# Mutating a minibinder against a Bdellovibrio KH domain

The surface this binder covers is a patch of largely hydrophobic helices, edged by polar side chains and a loop near the start of the target's chain. The target is a KH domain-containing protein from Bdellovibrio, and the binder is an 87-residue helical miniprotein. Every structure and binding verdict here comes from computation, not experiment.

Target sequence: MNDSAIPVFKMRPLPTATSDSSREEIRSLLHTIAQNLCNDHNNIQVSYTEGDKTTVYRIEVPTDLRGRLIGANGKTINALRVLLAAVAGTHGFRAVIDLVL

Starting binder: DEDEEKKEKLKEFKLILKGLKLIRFLIIKRAIEEGKIGDKSFKNFEEKMKKVKEFLKKNMKANGISEEEIKKLEEEVEEEAEKELEE

Here is the predicted structure of the unmutated complex.
Amino acid sequence: MNDSAIPVFKMRPLPTATSDSSREEIRSLLHTIAQNLCNDHNNIQVSYTEGDKTTVYRIEVPTDLRGRLIGANGKTINALRVLLAAVAGTHGFRAVIDLVL
Amino acid sequence: DEDEEKKEKLKEFKLILKGLKLIRFLIIKRAIEEGKIGDKSFKNFEEKMKKVKEFLKKNMKANGISEEEIKKLEEEVEEEAEKELEE
């Protein structure tokens, strides 16, 4: 078995912000996205709760605007969930969306 | 074998880029429909998306992904996002 063929690159990740900074940056991103999807700048709130391995982002949306965020057959919210999970993963944590009633 | 980890990273970055493209498309579509392309909220969104994309490109390069590979990923994402938006 040859183990010499793989060069060891110590790739520096980009400076990982503190976990609080990364989570806040993602919260701000979600807030901006939700505001633009719903066309509402005053009644949408995003908060998060850190768990051991998972951060839960809660999006509070007025009932009559929820359909804009969810989209037909859930396509819009699913795209947002995929984006959030992937971005959080590059920062080393798992993130999920909870759409608060 | 030696590139297996890089292939997994390429898949992850592709998913992120696709998510960004889909969300951006939906927001642009609604901004056009509602006449809000010039609004501060839309401009703020566009600025955030630009920063996220710049961050992702730096992260990809730090992970050994070349500029040419990034362009290929963007082309693949464009094609795949168009298919998903037909629904």

Each mutant is made from the best design so far and compared with it.

## Leucine 22 to methionine

Q: Does leucine 22 to methionine do anything to predicted binding?

A: Not really, so it is set aside. In the binder's first helix, Leu22 only grazes the target's Ala79. The flexible methionine rests against it more fully, apparently too small a gain to matter.

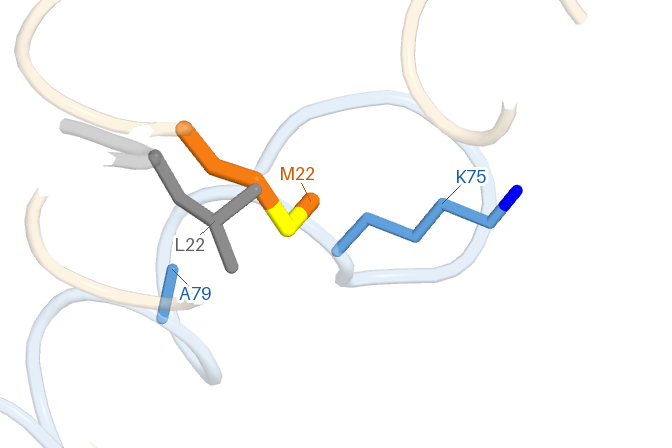
Leucine 22 to methionine near the target's Lys75 and Ala79, with the old side chain gray, the new one orange and target residues blue. Each close-up shows one of several predicted models, with close polar atoms joined by dashes; the text counts only contacts that most of the models share.

## Isoleucine 27 to leucine

Q: Should I prioritize isoleucine 27 to leucine?

A: No, predicted binding falls. This first-helix position keeps touching the target's Asn36 and Leu37 but loses Ile33. The binder's Glu34 and Ser41 also lose hydrogen bonds to the target's Asn39 and Asn36. Leucine branches farther from the backbone, which may unsettle these neighbors.

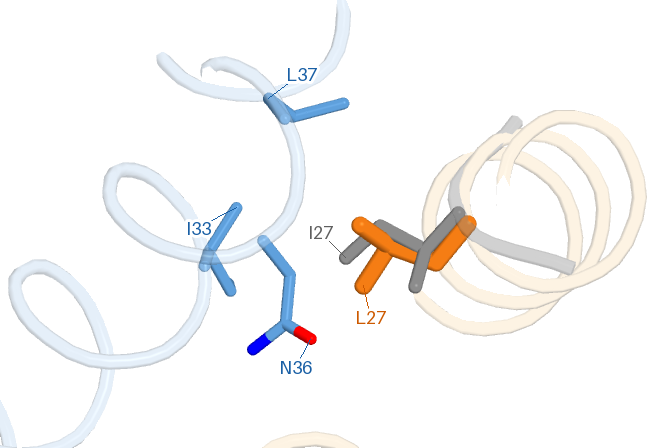
Isoleucine 27 to leucine beside the target's Ile33, Asn36 and Leu37.

## Arginine 30 to leucine

Q: Does arginine 30 to leucine make a better binder?

A: No, it is predicted to be about the same and is not kept. From the first helix, Arg30 hydrogen-bonds to the backbone of the target's Leu37 and Arg68. Leucine retains only a nonpolar contact with Leu37, so those bonds seem dispensable.

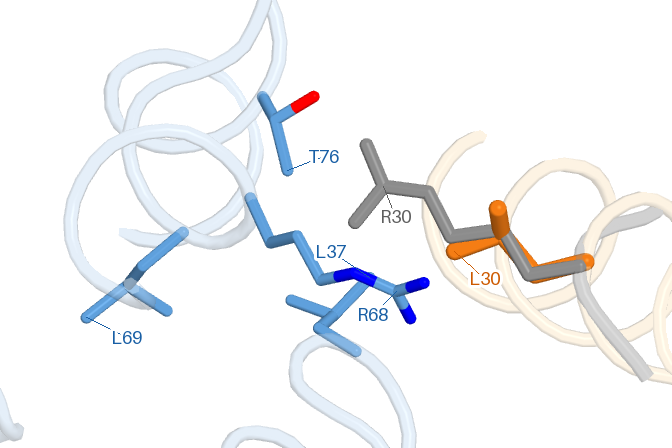
Arginine 30 to leucine near the target's Leu37 and Arg68.

## Glycine 64 to aspartate

Q: Does glycine 64 to aspartate change modelled binding at all?

A: Not really, and glycine stays. This binder loop position goes from no lasting contact to a salt bridge with the target's Arg12, while the binder's Lys58 leaves the target's Leu14. The changes may offset each other.

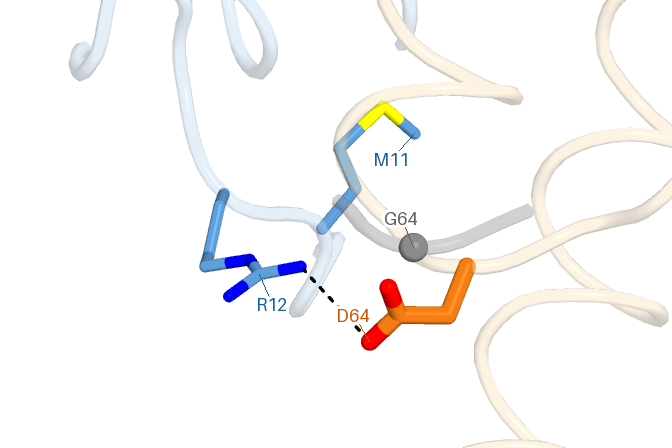
Glycine 64 to aspartate near the target's Met11 and Arg12.

## Phenylalanine 55 to leucine

Q: Is phenylalanine 55 to leucine worth prioritizing?

A: Yes, predicted binding rises sharply, making this the best design so far. In the second helix, Phe55 touches the target's Leu14 and His91, whereas leucine meets Thr90 and His91. The binder's Lys9, Ile23 and Met49 gain contacts with the target's Lys10, Leu83 and Ile33, respectively. The smaller side chain may let both helices settle more closely.

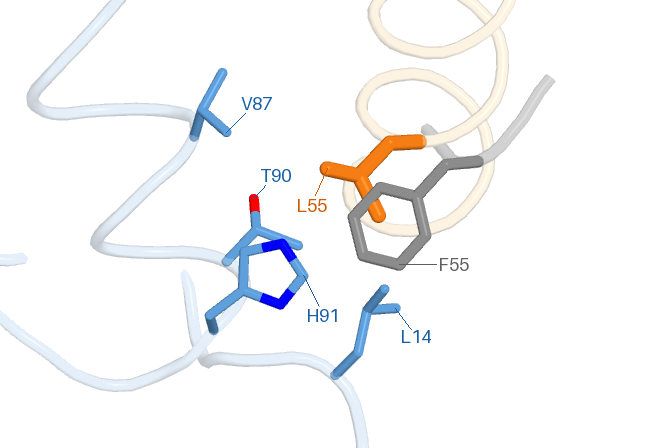
Phenylalanine 55 to leucine among the target's Leu14, Val87, Thr90 and His91.

## Lysine 48 to leucine

Q: Does lysine 48 to leucine improve the binder?

A: No, it is predicted to be far worse. Leucine still lies against the target's Leu29 and Thr32 but cannot make lysine's hydrogen bond to Ser28. The contacts just gained by the binder's Lys9, Ile23 and Met49 also vanish. Lysine's polar tip may help position the second helix.

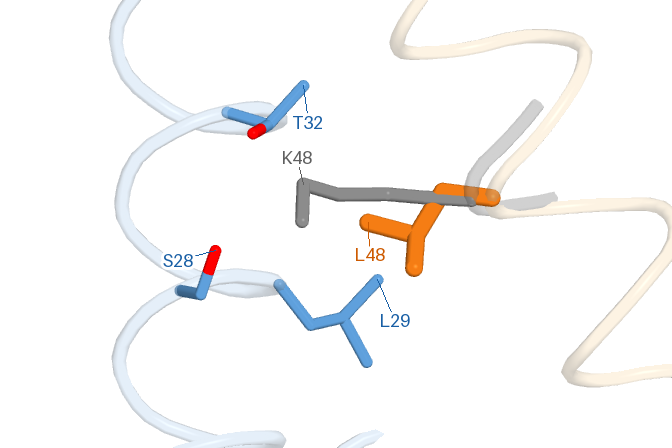
Lysine 48 to leucine beside the target's Ser28, Leu29 and Thr32.

## Glutamate 8 to tyrosine, serine 41 to asparagine, asparagine 63 to glutamate

Q: Do these mutations together affect predicted binding?

A: Hardly, and none is kept. In the first helix, Tyr8 forfeits glutamate's salt bridge to the target's Lys10. In the second, Asn41 keeps its backbone bond to the target's Asn36 but loses serine's other hydrogen bonds to Asn36 and His41. The binder's Glu63 trades a backbone hydrogen bond with the target's Arg12 for a salt bridge. Gains and losses may cancel.

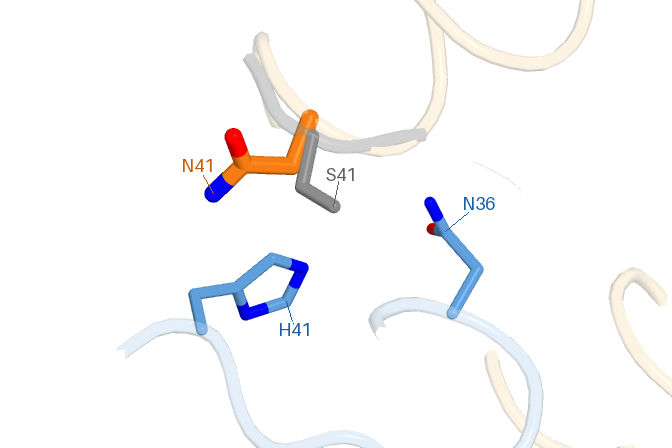
Serine 41 to asparagine beside the target's Asn36 and His41.

## Glycine 19 to alanine

Q: Should I prioritize glycine 19 to alanine?

A: Yes, predicted binding rises, and this becomes the best design so far. Glycine only brushes the target's Ala79, while alanine's methyl group nestles against Ala79 and Val82. It probably fills a small gap and may also steady the first helix.

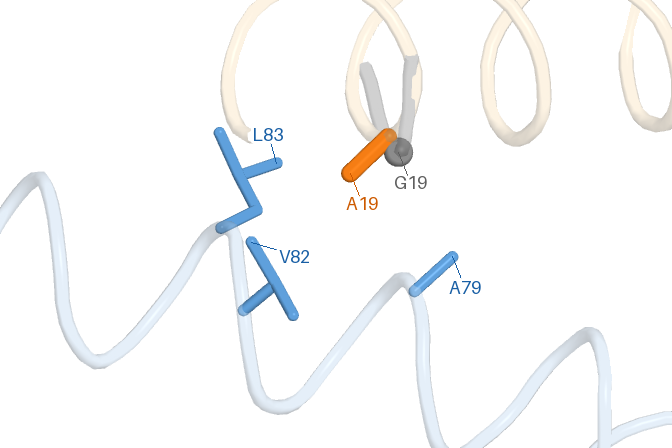
Glycine 19 to alanine facing the target's Ala79, Val82 and Leu83.

## Alanine 62 to tyrosine

Q: Does alanine 62 to tyrosine make a better binder?

A: No, the prediction is about the same, so alanine stays. Late in the second helix, Ala62 skims the target's Leu14, whereas tyrosine spreads along its loop from Arg12 to Pro15. The binder's Asn59 loses a hydrogen bond to the target's Thr90, perhaps offsetting the extra coverage.

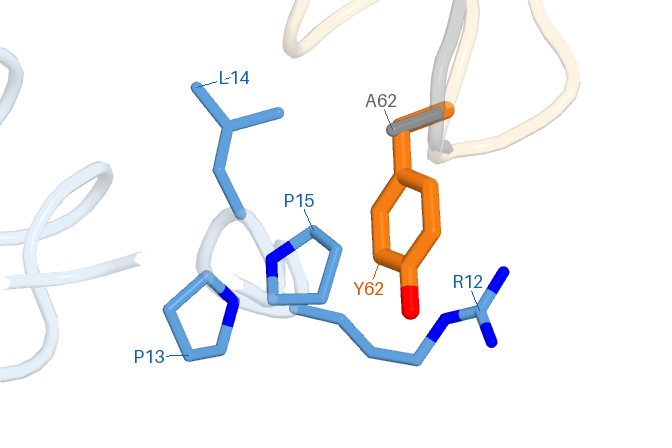
Alanine 62 to tyrosine along the target's Arg12, Pro13, Leu14 and Pro15.

## Leucine 22 to phenylalanine, lysine 36 to arginine, glutamate 87 to glutamine

Q: Does this combination do anything to computed binding?

A: Yes, it strengthens it, and all three mutations join the best design so far. Leu22 touches the target's Lys75, while the broader phenylalanine also covers Thr76 and Ala79. In the binder's loop, Arg36 keeps lysine's hydrogen bond to the target's Asn39 and adds bonds to its Asn36. The binder's last residue has no lasting contact in either form. The mutations come together, so none can take the credit.

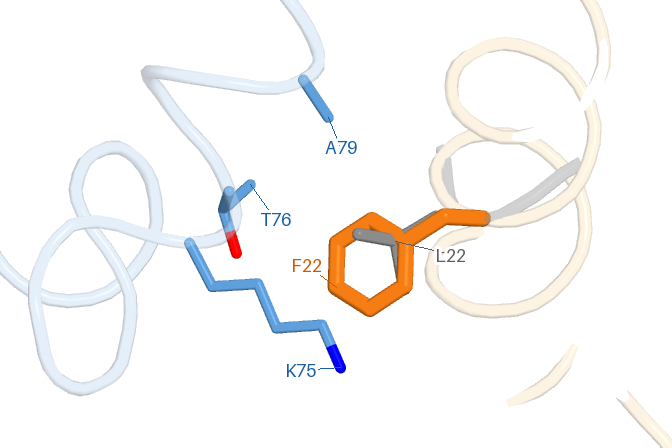
Leucine 22 to phenylalanine against the target's Lys75, Thr76 and Ala79.

## Lysine 9 to leucine

Q: Does lysine 9 to leucine deserve priority?

A: Not particularly; predicted binding is essentially unchanged, and lysine stays. Early in the first helix, leucine removes a positive charge near the target's Arg12 and still touches Met11, but loses Lys10. Reduced repulsion may balance reduced contact.

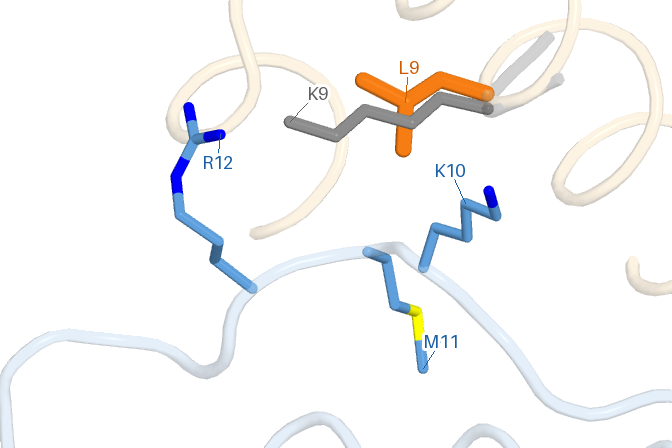
Lysine 9 to leucine near the target's Lys10, Met11 and Arg12.

## Lysine 71 to glutamate

Q: Does lysine 71 to glutamate improve the binder?

A: No, it is predicted to be no different and is left out. Neither side chain holds a contact with the target from this third-helix position, which probably explains why reversing the charge matters little.

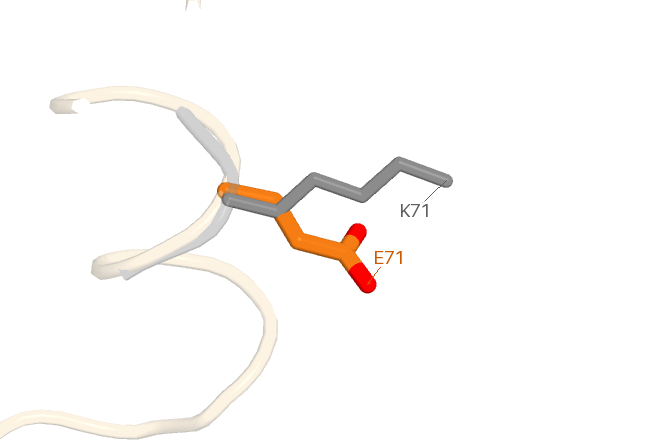
Lysine 71 to glutamate, with no target residue close enough to be drawn.

## Isoleucine 27 to valine

Q: Does isoleucine 27 to valine alter predicted binding?

A: Not really, and isoleucine stays. Like leucine earlier, valine keeps the target's Asn36 and Leu37 and loses Ile33, so that loss alone is unlikely to explain leucine's decline. Branching next to the backbone, which valine shares with isoleucine, may matter more, though the surrounding design has also changed.

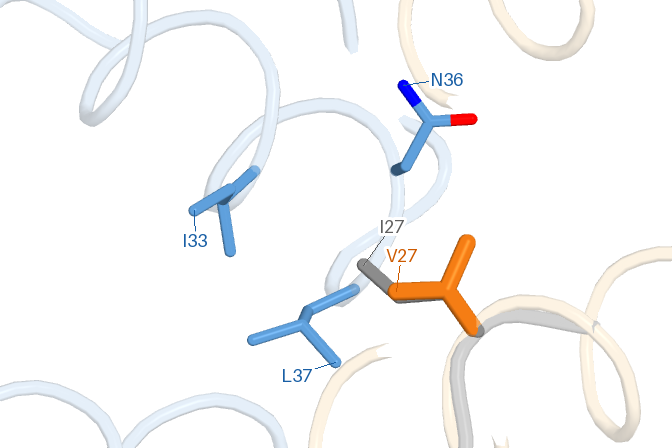
Isoleucine 27 to valine beside the target's Ile33, Asn36 and Leu37.

## Leucine 15 to methionine, isoleucine 23 to tryptophan, arginine 36 to threonine

Q: Should I prioritize this mutant?

A: No, predicted binding falls. In the first helix, Met15 keeps the target's Val82 and adds Phe9. Trp23 reaches the target's Ile33, Leu37 and Thr76 but loses Leu83, and the binder's Leu20, Leu26 and Ile27 each lose contact. The short Thr36 gives up arginine's hydrogen bonds to the target's Asn36 and Asn39. Crowding, lost bonds or both could be responsible.

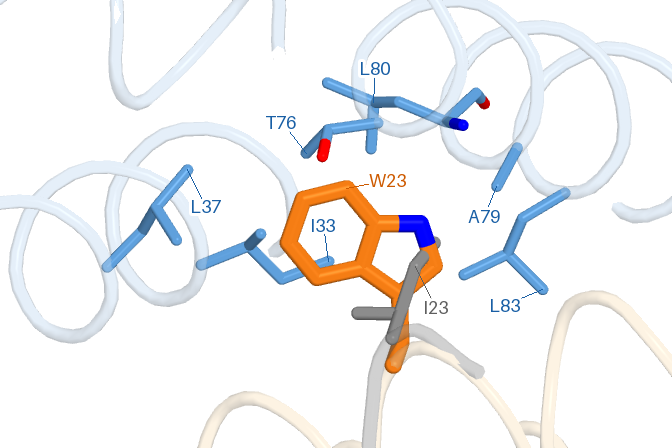
Isoleucine 23 to tryptophan among the target's Ile33, Leu37, Thr76, Ala79, Leu80 and Leu83.

## Alanine 19 to phenylalanine, phenylalanine 22 to asparagine, asparagine 63 to tryptophan

Q: Do these mutations make a better binder?

A: No, a worse one by prediction. Despite its bulk, Phe19 touches the same target residues as alanine, Ala79 and Val82. The small, polar Asn22 abandons the target's Lys75, Thr76 and Ala79. Trp63 shifts its hydrogen bond from the backbone of the target's Arg12 to that of Lys10. Losing the ring at 22 is a plausible cause, but it is not tested alone.

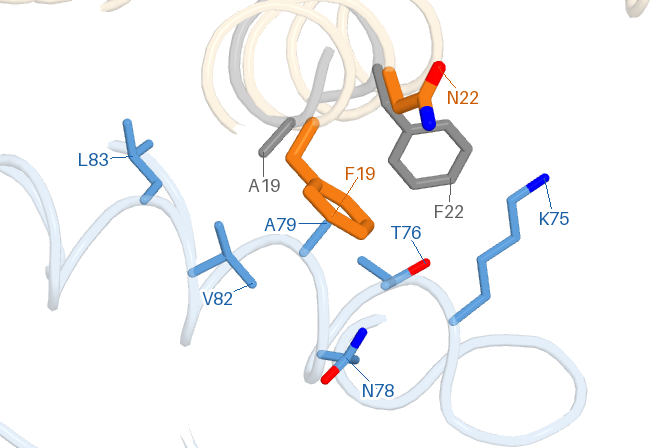
Alanine 19 to phenylalanine and phenylalanine 22 to asparagine near the target's Lys75, Thr76, Ala79 and Val82.

## Isoleucine 27 to valine, glutamate 54 to alanine, alanine 62 to tyrosine

Q: Does this combination do anything to modelled binding?

A: Not really, so it is set aside. Val27 again loses the target's Ile33, and Tyr62 lies along the target's Pro13, Leu14 and Pro15. Position 54, in the second helix, has no lasting contact either way. The result echoes the neutral single mutants at 27 and 62.

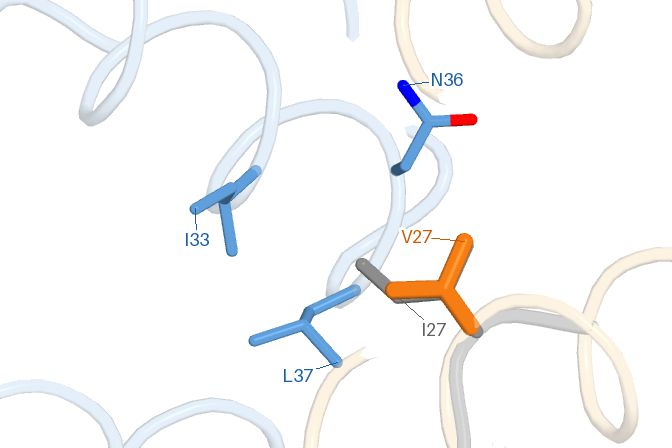
Isoleucine 27 to valine near the target's Ile33, Asn36 and Leu37.

## What this target wants

The best design overall carries glycine 19 to alanine, leucine 22 to phenylalanine, lysine 36 to arginine, phenylalanine 55 to leucine and glutamate 87 to glutamine. It is predicted to bind far better than the start, with a confidently modelled interface.

Final binder: DEDEEKKEKLKEFKLILKALKFIRFLIIKRAIEEGRIGDKSFKNFEEKMKKVKELLKKNMKANGISEEEIKKLEEEVEEEAEKELEQ

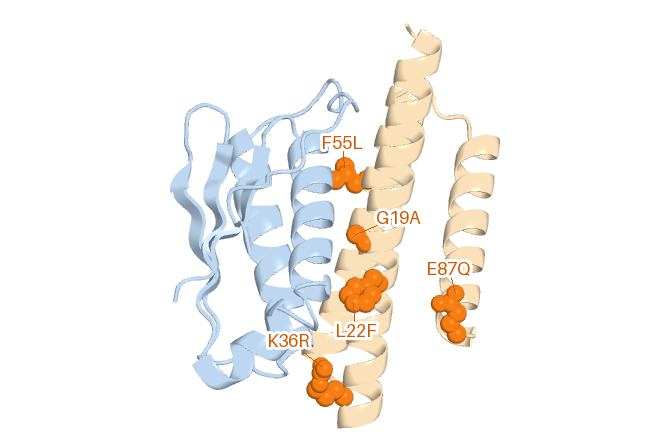
The final complex, with the target pale blue, the binder pale orange and side chains that differ from the start as orange spheres.

The predictions favor a closely fitted hydrophobic core. The binder's Ile16, Leu20, Ile23, Leu26 and Ile27 cover target residues including Ile33, Leu37, Ala79, Leu83 and Ala86, while its Phe45, Met49 and Val52 cover Ile33 and Leu29. The clearest preferences are leucine over phenylalanine at 55, against the target's Thr90 and His91, and alanine over glycine at 19. Position 27 accepts isoleucine or valine.

At the rim, the predictions favor the binder's Lys48, with its hydrogen bond to the target's Ser28. Phenylalanine at 22 and arginine at 36 are supported only as a group with glutamine at 87.

The predictions argue against leucine at 27 or 48 and, less certainly, against the combinations that put tryptophan at 23 and threonine at 36, or phenylalanine at 19 and asparagine at 22. Extra salt bridges or aromatic coverage along the target's Arg12 loop bring no clear predicted gain.